Side-chain changes in a minibinder against a DUF4242 domain-containing protein

Target, a DUF4242 domain-containing protein from Mycobacteriaceae (possibly one domain of it): MLTADAPSSCCLAEWYLPDLTDELIDIYVARLVTASAAMRAEGADVHLMLTVAVPGDEVLYGVFDGCDPETVERTCERAGLTPERLSGKVGTRILHASESP

Starting binder, 78 residues: SNAEDYPYDDRELREIIAALREILERMEARRRTSGEDLRDFRQLIREFEDALRDRARRPLLANQPAYIGEGKIPFRRQ

Folding the sequences together gives this model.
Amino acid sequence: MLTADAPSSCCLAEWYLPDLTDELIDIYVARLVTASAAMRAEGADVHLMLTVAVPGDEVLYGVFDGCDPETVERTCERAGLTPERLSGKVGTRILHASESP
Amino acid sequence: SNAEDYPYDDRELREIIAALREILERMEARRRTSGEDLRDFRQLIREFEDALRDRARRPLLANQPAYIGEGKIPFRRQ
């Protein structure tokens, strides 16, 4: 283990995908995995950690590690899936109290 | 059994739990997610939190609809 936990930014992508079915989920996830691997082959530090599908809401979420939002956005574009929302710094810097009143 | 068969170290689990809590906040803010889906999602978060505290639970996460690591199985109900 490292001597201190370095802050690491996870990016959270959110896709609004009408008529989301089990088959489409598998297809979209495979595209994201393939795009992430292709980006890494080109030297980018991007890893898909988790996907969450909520078919009742017609939404897919993707959690990416090790990257800035621009790199994740390019990965999503490579997968042909433009996210409705893409947020960086999920969980760690949002909780940081460095902002002065 | 071995470290490479566990896709989740402590850092990864903490980051995933934070992301799941962000997703929960979005679901709650939308006010469109069914109560049943919210309950199931909160249970998913608890299972990840339990796995952070207990390494024996980490392989069980692969049985959840939402899979971690290699981006395999999306969260969904069977």

The site comprised a largely hydrophobic face of the target's sheet, its polar rim and an adjacent helix. Binder helix 1 lay across target L12, M49, L50, V52, Y61 and V63, flanked by salt bridges to target D65 and E14. Two binder strands reached target M49 and A53 and the helix bearing target D22 and V29. Below, residues not labelled as the target's belong to the binder.

All structures and outcomes were computed, and none was tested experimentally. Each mutant was built on and compared with the best design so far, termed the reference, which was initially the starting binder.

1. For A19→I, predicted binding deteriorated relative to the reference. In helix 1, alanine had rested against target V63. Isoleucine also reached target C10, L12 and V90, but the pose shifted and E12 lost its contact with target M49. The larger, branched side chain probably displaced the helix from a close fit.

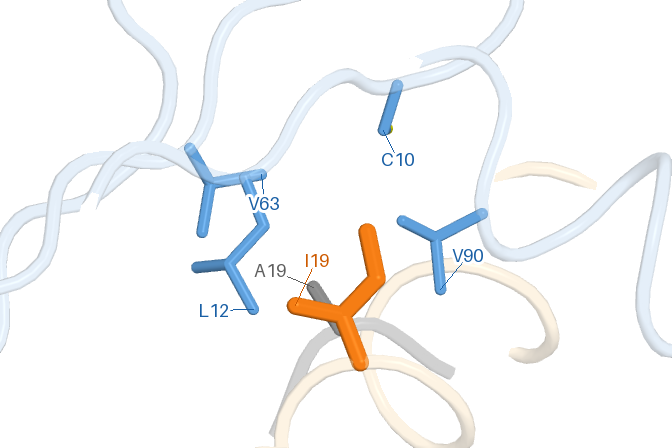
A19→I beside target C10, L12, V63 and V90, with the old side chain gray, the new one orange and target residues blue. The close-ups each come from a single predicted structure, whose polar contacts are dashed; only those that persist from model to model count as bonds in the text.

2. Computed for I23→W was far weaker binding. I23, in helix 1, had nestled among target L12, V52 and Y61, whereas the mutant could not be placed reliably on the target. The indole was presumably too bulky for this hydrophobic patch.

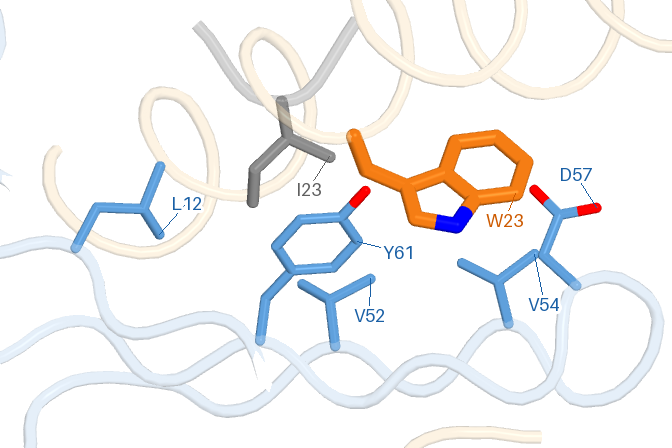
I23→W laid onto the earlier pose, with target L12, V52, V54, D57 and Y61.

3. The predicted consequence of T33→S was preserved binding. This loop threonine had hydrogen-bonded to target D57; serine only grazed target V54 and D57. In the shifted pose, R30 lost its hydrogen bond to target Y16, but new packing of R26 on target Y61 and R30 on target D57 may have compensated. The reference was kept.

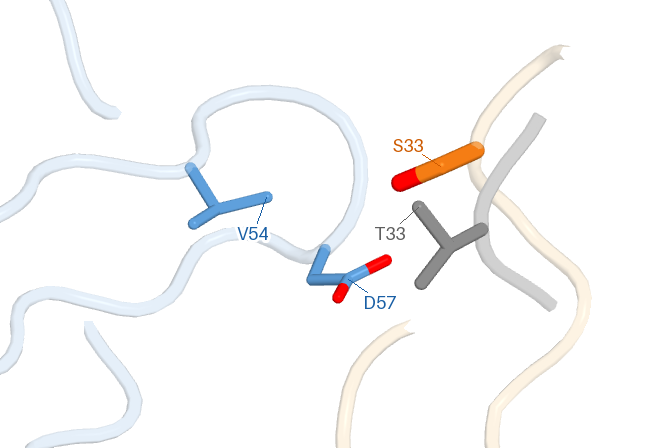
T33→S with target V54 and D57.

4. After I68→F, modelled affinity was on a par with the reference. The isoleucine, in strand 1, had scarcely reached target M49 and L50, and phenylalanine found no lasting partner, so little packing seemed to be at stake. R30 lost its hydrogen bond to target Y16 without evident cost. The change was not adopted.

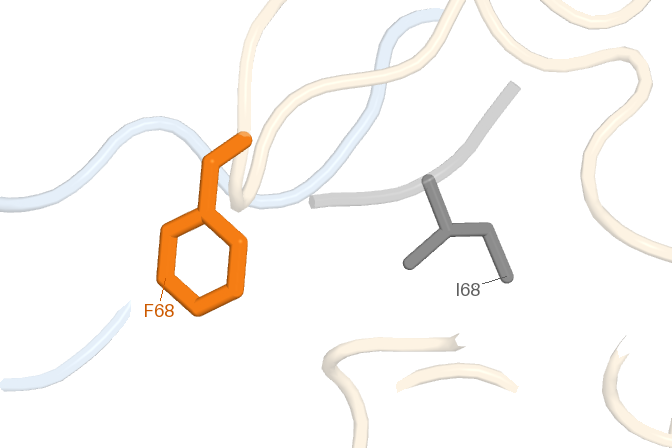
I68→F, with the old binder laid onto the new pose and no target residue near enough to draw.

5. With Y67→V, the modelled association improved, and this mutant became the reference. Tyrosine in strand 1 had only brushed target L50 and T51; in a shifted pose, valine packed against target I25 and P55. F48 gained contact with target L50 and P65 with target I25, while L20 and I23 parted from target L50 and V52, respectively. Valine's preference for strands may have helped this segment settle differently.

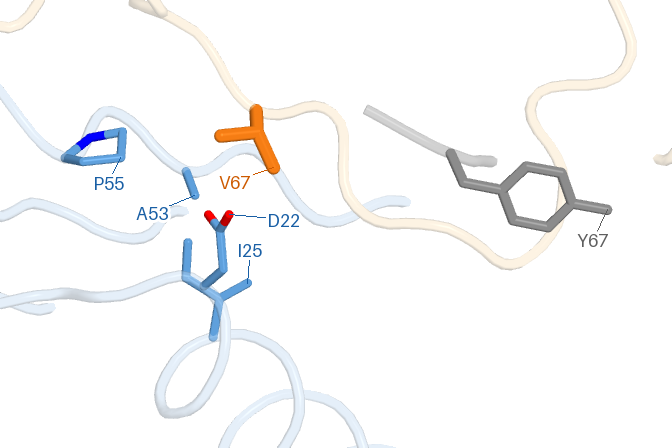
Y67→V, with the old binder laid onto the new pose, beside target D22, I25, A53 and P55.

6. For A66→V, predicted binding persisted essentially unchanged, and alanine was retained. Both residues packed against target V52 and made backbone hydrogen bonds from strand 1 to target T51 and A53. Such main-chain pairing apparently gained nothing from a modestly larger side chain.

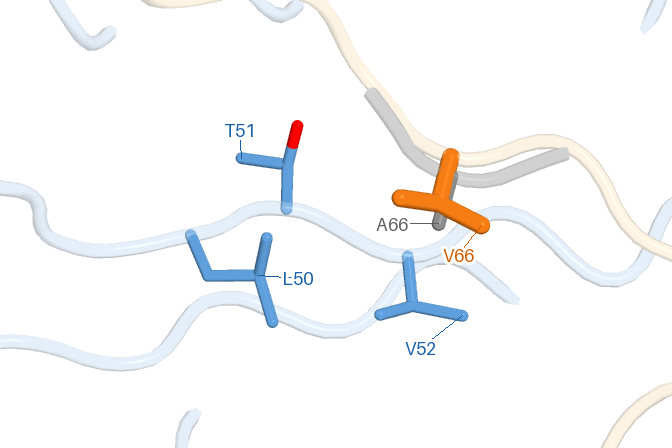
A66→V with target L50, T51 and V52.

7. Computed for R11→Y with F75→Q was weaker binding. In helix 1, tyrosine exchanged a salt bridge to target D65 for packing on target S8 and I94. Position 75, in strand 2, had no stable contact in either the reference or the mutant. The pose moved, separating P65 from target I25 and V29. The lost charge pair was a plausible cause, though neither change was tested alone.

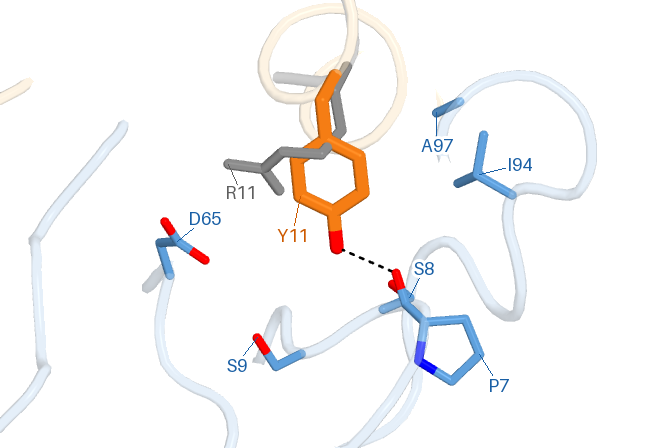
R11→Y with target S8, D65, I94 and nearby residues.

8. The predicted consequence of R26→E was weakened binding. From helix 1, arginine had formed a salt bridge with target E14, hydrogen-bonded to target S87 and lain against target L12 and R85. Glutamate turned the like-charge approach to target R85 into a salt bridge, but gave up the other interactions and put an acid beside target E14, evidently a poor exchange.

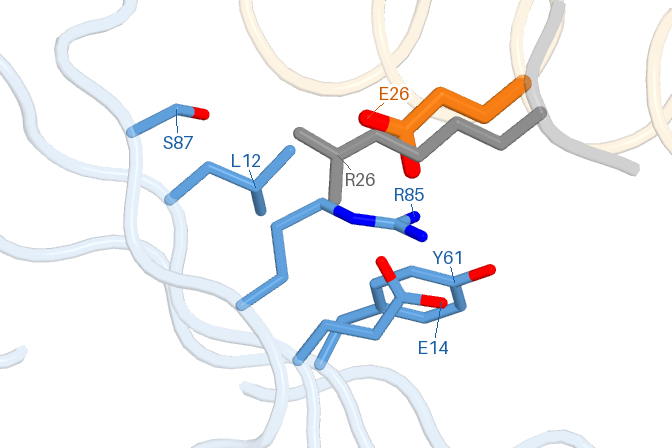
R26→E with target L12, E14, Y61, R85 and S87.

9. After P65→E, expected affinity matched that of the reference, which was kept. Proline in strand 1 had touched target I25 and V29, whereas glutamate sat near the similarly charged target D26. Neighboring Q64 gained hydrogen bonds to the backbone of target M49 and T51, so better strand pairing may have offset a less suitable side chain.

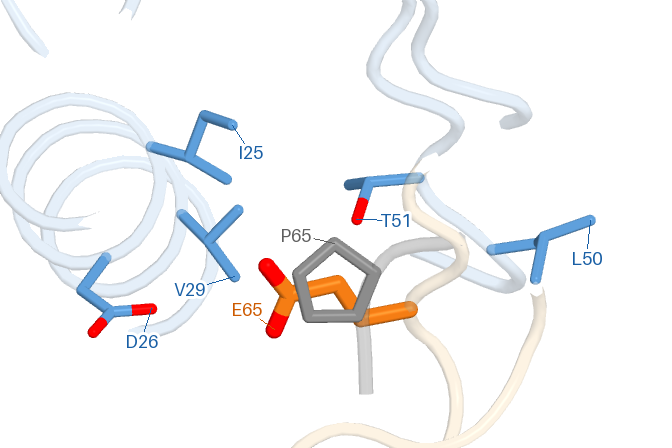
P65→E with target I25, D26, V29, L50 and T51.

10. With P65→V and P74→K, the modelled association improved, and both changes were carried forward. Valine packed against target V29 and T51 in place of proline's contacts with target I25 and V29. In strand 2, lysine formed a salt bridge with target D22 where proline had been unengaged. Q64 also paired with the backbone of target T51, and V67 reached target A53. Either the added charge pair or a more regular, still hydrophobic strand could have been responsible.

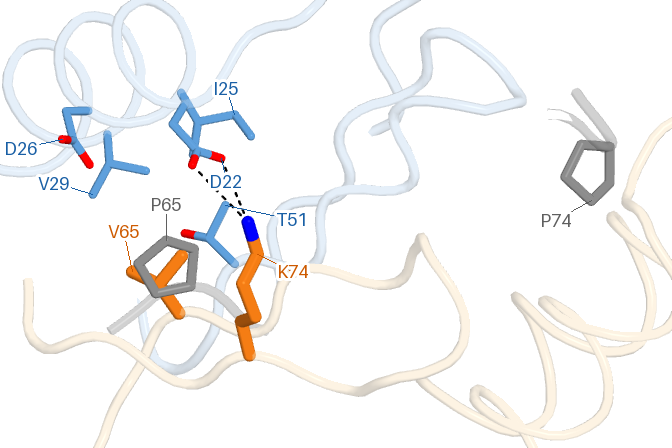
P65→V and P74→K with target D22, I25, D26, V29 and T51.

11. For R30→A with L44→F, predicted binding deteriorated relative to the reference. Truncating R30 in helix 1 removed a salt bridge to target E14 and hydrogen bonds to target Y16 and Y61. In helix 2, position 44 switched from target V52 to target L50. Loss of the polar network seemed the likelier cause, but the phenylalanine could have contributed.

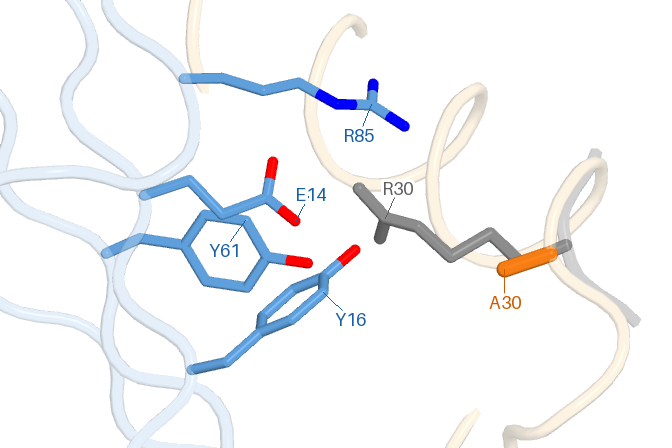
R30→A with target E14, Y16, Y61 and R85.

12. Computed for R11→H with A66→L was far weaker binding. Histidine lost the salt bridge to target D65 and merely skimmed target S9. Leucine kept the backbone pairing with target T51 and A53 and added packing on target L50 and V52, while F48 lost its hold on target L50. The missing charge, crowding by leucine or both may have been to blame.

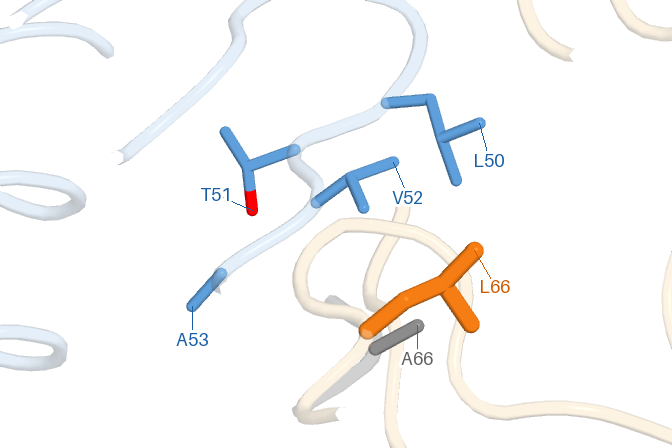
A66→L with target L50, T51, V52 and A53.

13. The predicted consequence of F48→I was weakened binding. Phenylalanine had extended from helix 2 to target L50, whereas isoleucine made no persistent contact, probably for lack of reach. The salt bridge between R76 and target D22 also disappeared.

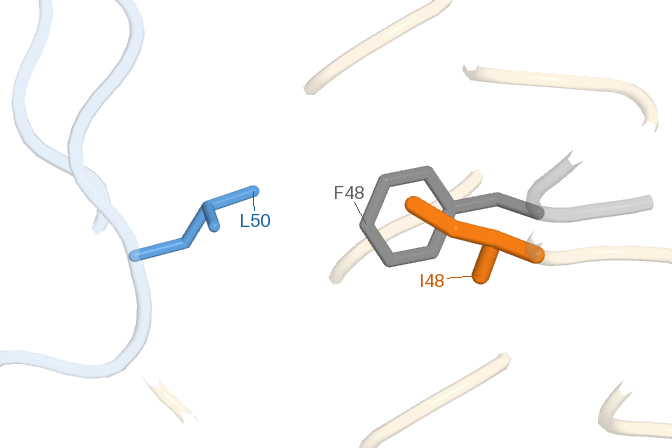
F48→I with target L50.

14. After Y6→R, the binder showed a gain in predicted affinity and became the reference. Neither residue at this loop position engaged the target steadily, and the only new contact was between Q78 and target L48. The contacts did not clearly explain the gain.

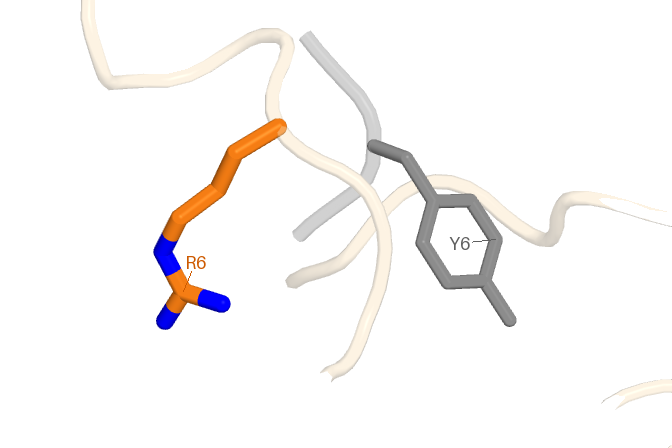
Y6→R, with no target residue near enough to draw.

15. With E15→Q, the modelled association seemed to hold, and the reference stood. Glutamate in helix 1 had hydrogen-bonded to target S9 and touched target C10, close to the acidic target D65. Glutamine bonded to the backbone of target S8 and packed against target S8, C10 and M49. Any relief of repulsion may have been balanced by E22 losing contact with target V90.

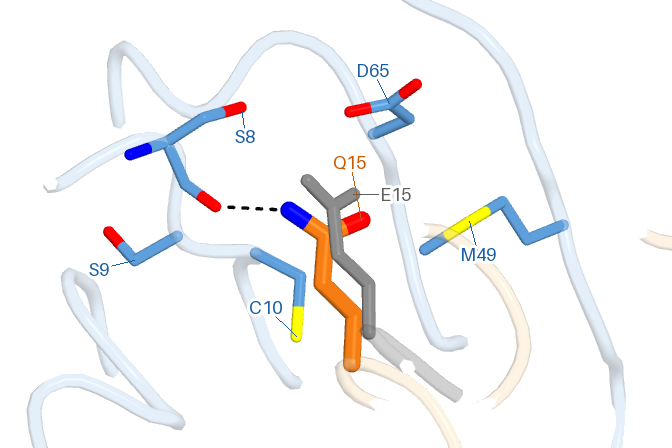
E15→Q with target S8, S9, C10, M49 and D65.

16. For D37→Q, predicted binding deteriorated. Aspartate in helix 2 had lain near the like-charged target D57, and glutamine made only glancing contact with target V54, G56 and D57. The contacts did not account for the loss; the aspartate may instead have supported the binder's own local structure.

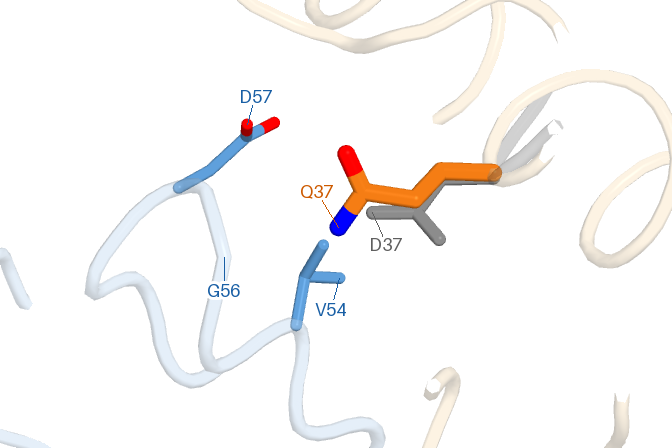
D37→Q with target V54, G56 and D57.

17. Computed for V67→Y was essentially unaltered binding, and valine was retained. Valine had contacted target I25, A53 and P55; the restored tyrosine lay against target D22 and I25 and hydrogen-bonded to target D26. Unlike in the starting binder, tyrosine found partners here, suggesting that valine's earlier advantage depended on the surrounding sequence.

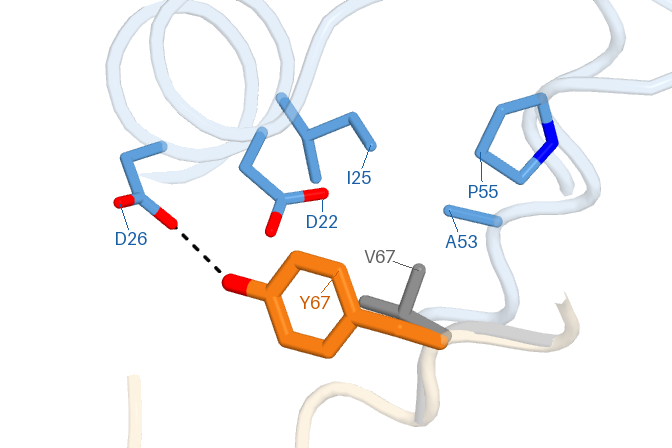
V67→Y with target D22, I25, D26, A53 and P55.

18. The predicted consequence of T33→S with V67→Y was greatly weakened binding. Serine lost threonine's hydrogen bond and packing with target D57, and tyrosine kept only target A53 among valine's partners. I16 and F41 also came away from target L50 and V52, respectively. Each change had been tolerated alone, although T33→S only in the starting binder, so loosening both regions at once may have left too little support.

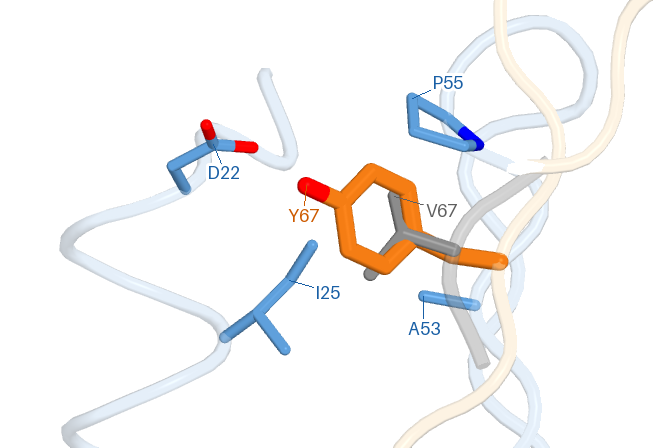
V67→Y in the double mutant, with target D22, I25, A53 and P55.

19. After V65→L, expected affinity was level with the reference, which was kept. Leucine preserved the contacts with target V29 and T51 and added target I25, but V67 lost its own contact with that residue. Hydrophobic packing appeared to be merely redistributed.

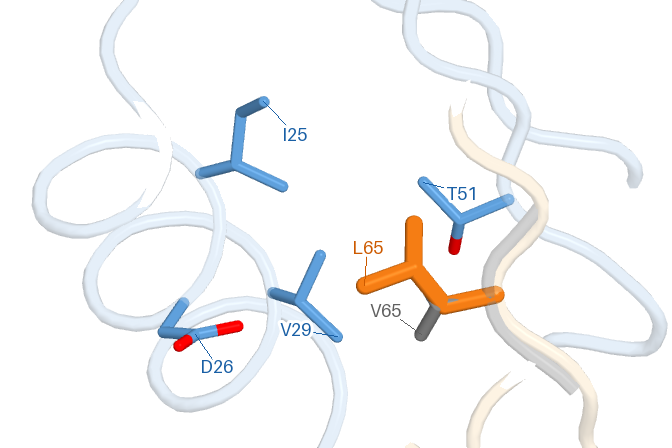
V65→L with target I25, D26, V29 and T51.

The best design overall was mutant 14, which carried Y6→R, P65→V, Y67→V and P74→K. It had a confidently modelled interface and was predicted to bind far better than the starting binder.

Final sequence: SNAEDRPYDDRELREIIAALREILERMEARRRTSGEDLRDFRQLIREFEDALRDRARRPLLANQVAVIGEGKIKFRRQ

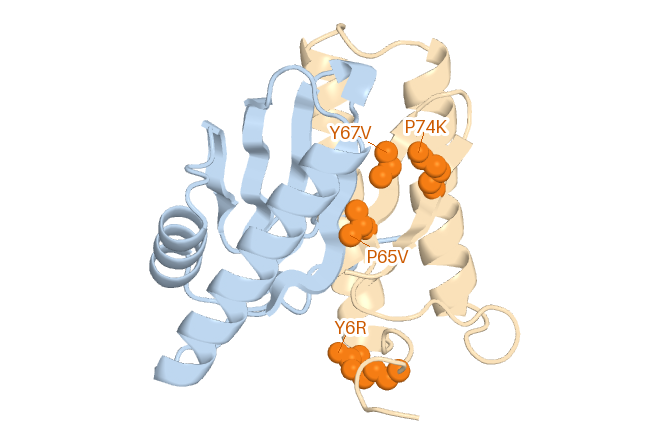
The final complex, with the target pale blue, the binder pale orange and side chains that differ from the start as orange spheres.

On the target's sheet, the predictions favored closely fitted hydrophobic residues: a small A19 against target V63, an aliphatic I23 against target L12 and Y61, and an aromatic F48 reaching target L50. At the acidic rim they favored positive charge, most clearly R26 at target E14. Support for R30 at target E14, R11 at target D65 and K74 at target D22 came only from paired changes. They also favored a strand paired with target T51 and A53, with valine or leucine at binder position 65, alanine or valine at 66, and valine as the more dependable choice at 67. R6 and D37 were preferred for reasons the contacts left open. The predictions argued against extra bulk at binder positions 19 and 23, an acid at 26, a shorter side chain at 48, and serine at 33 combined with tyrosine at 67.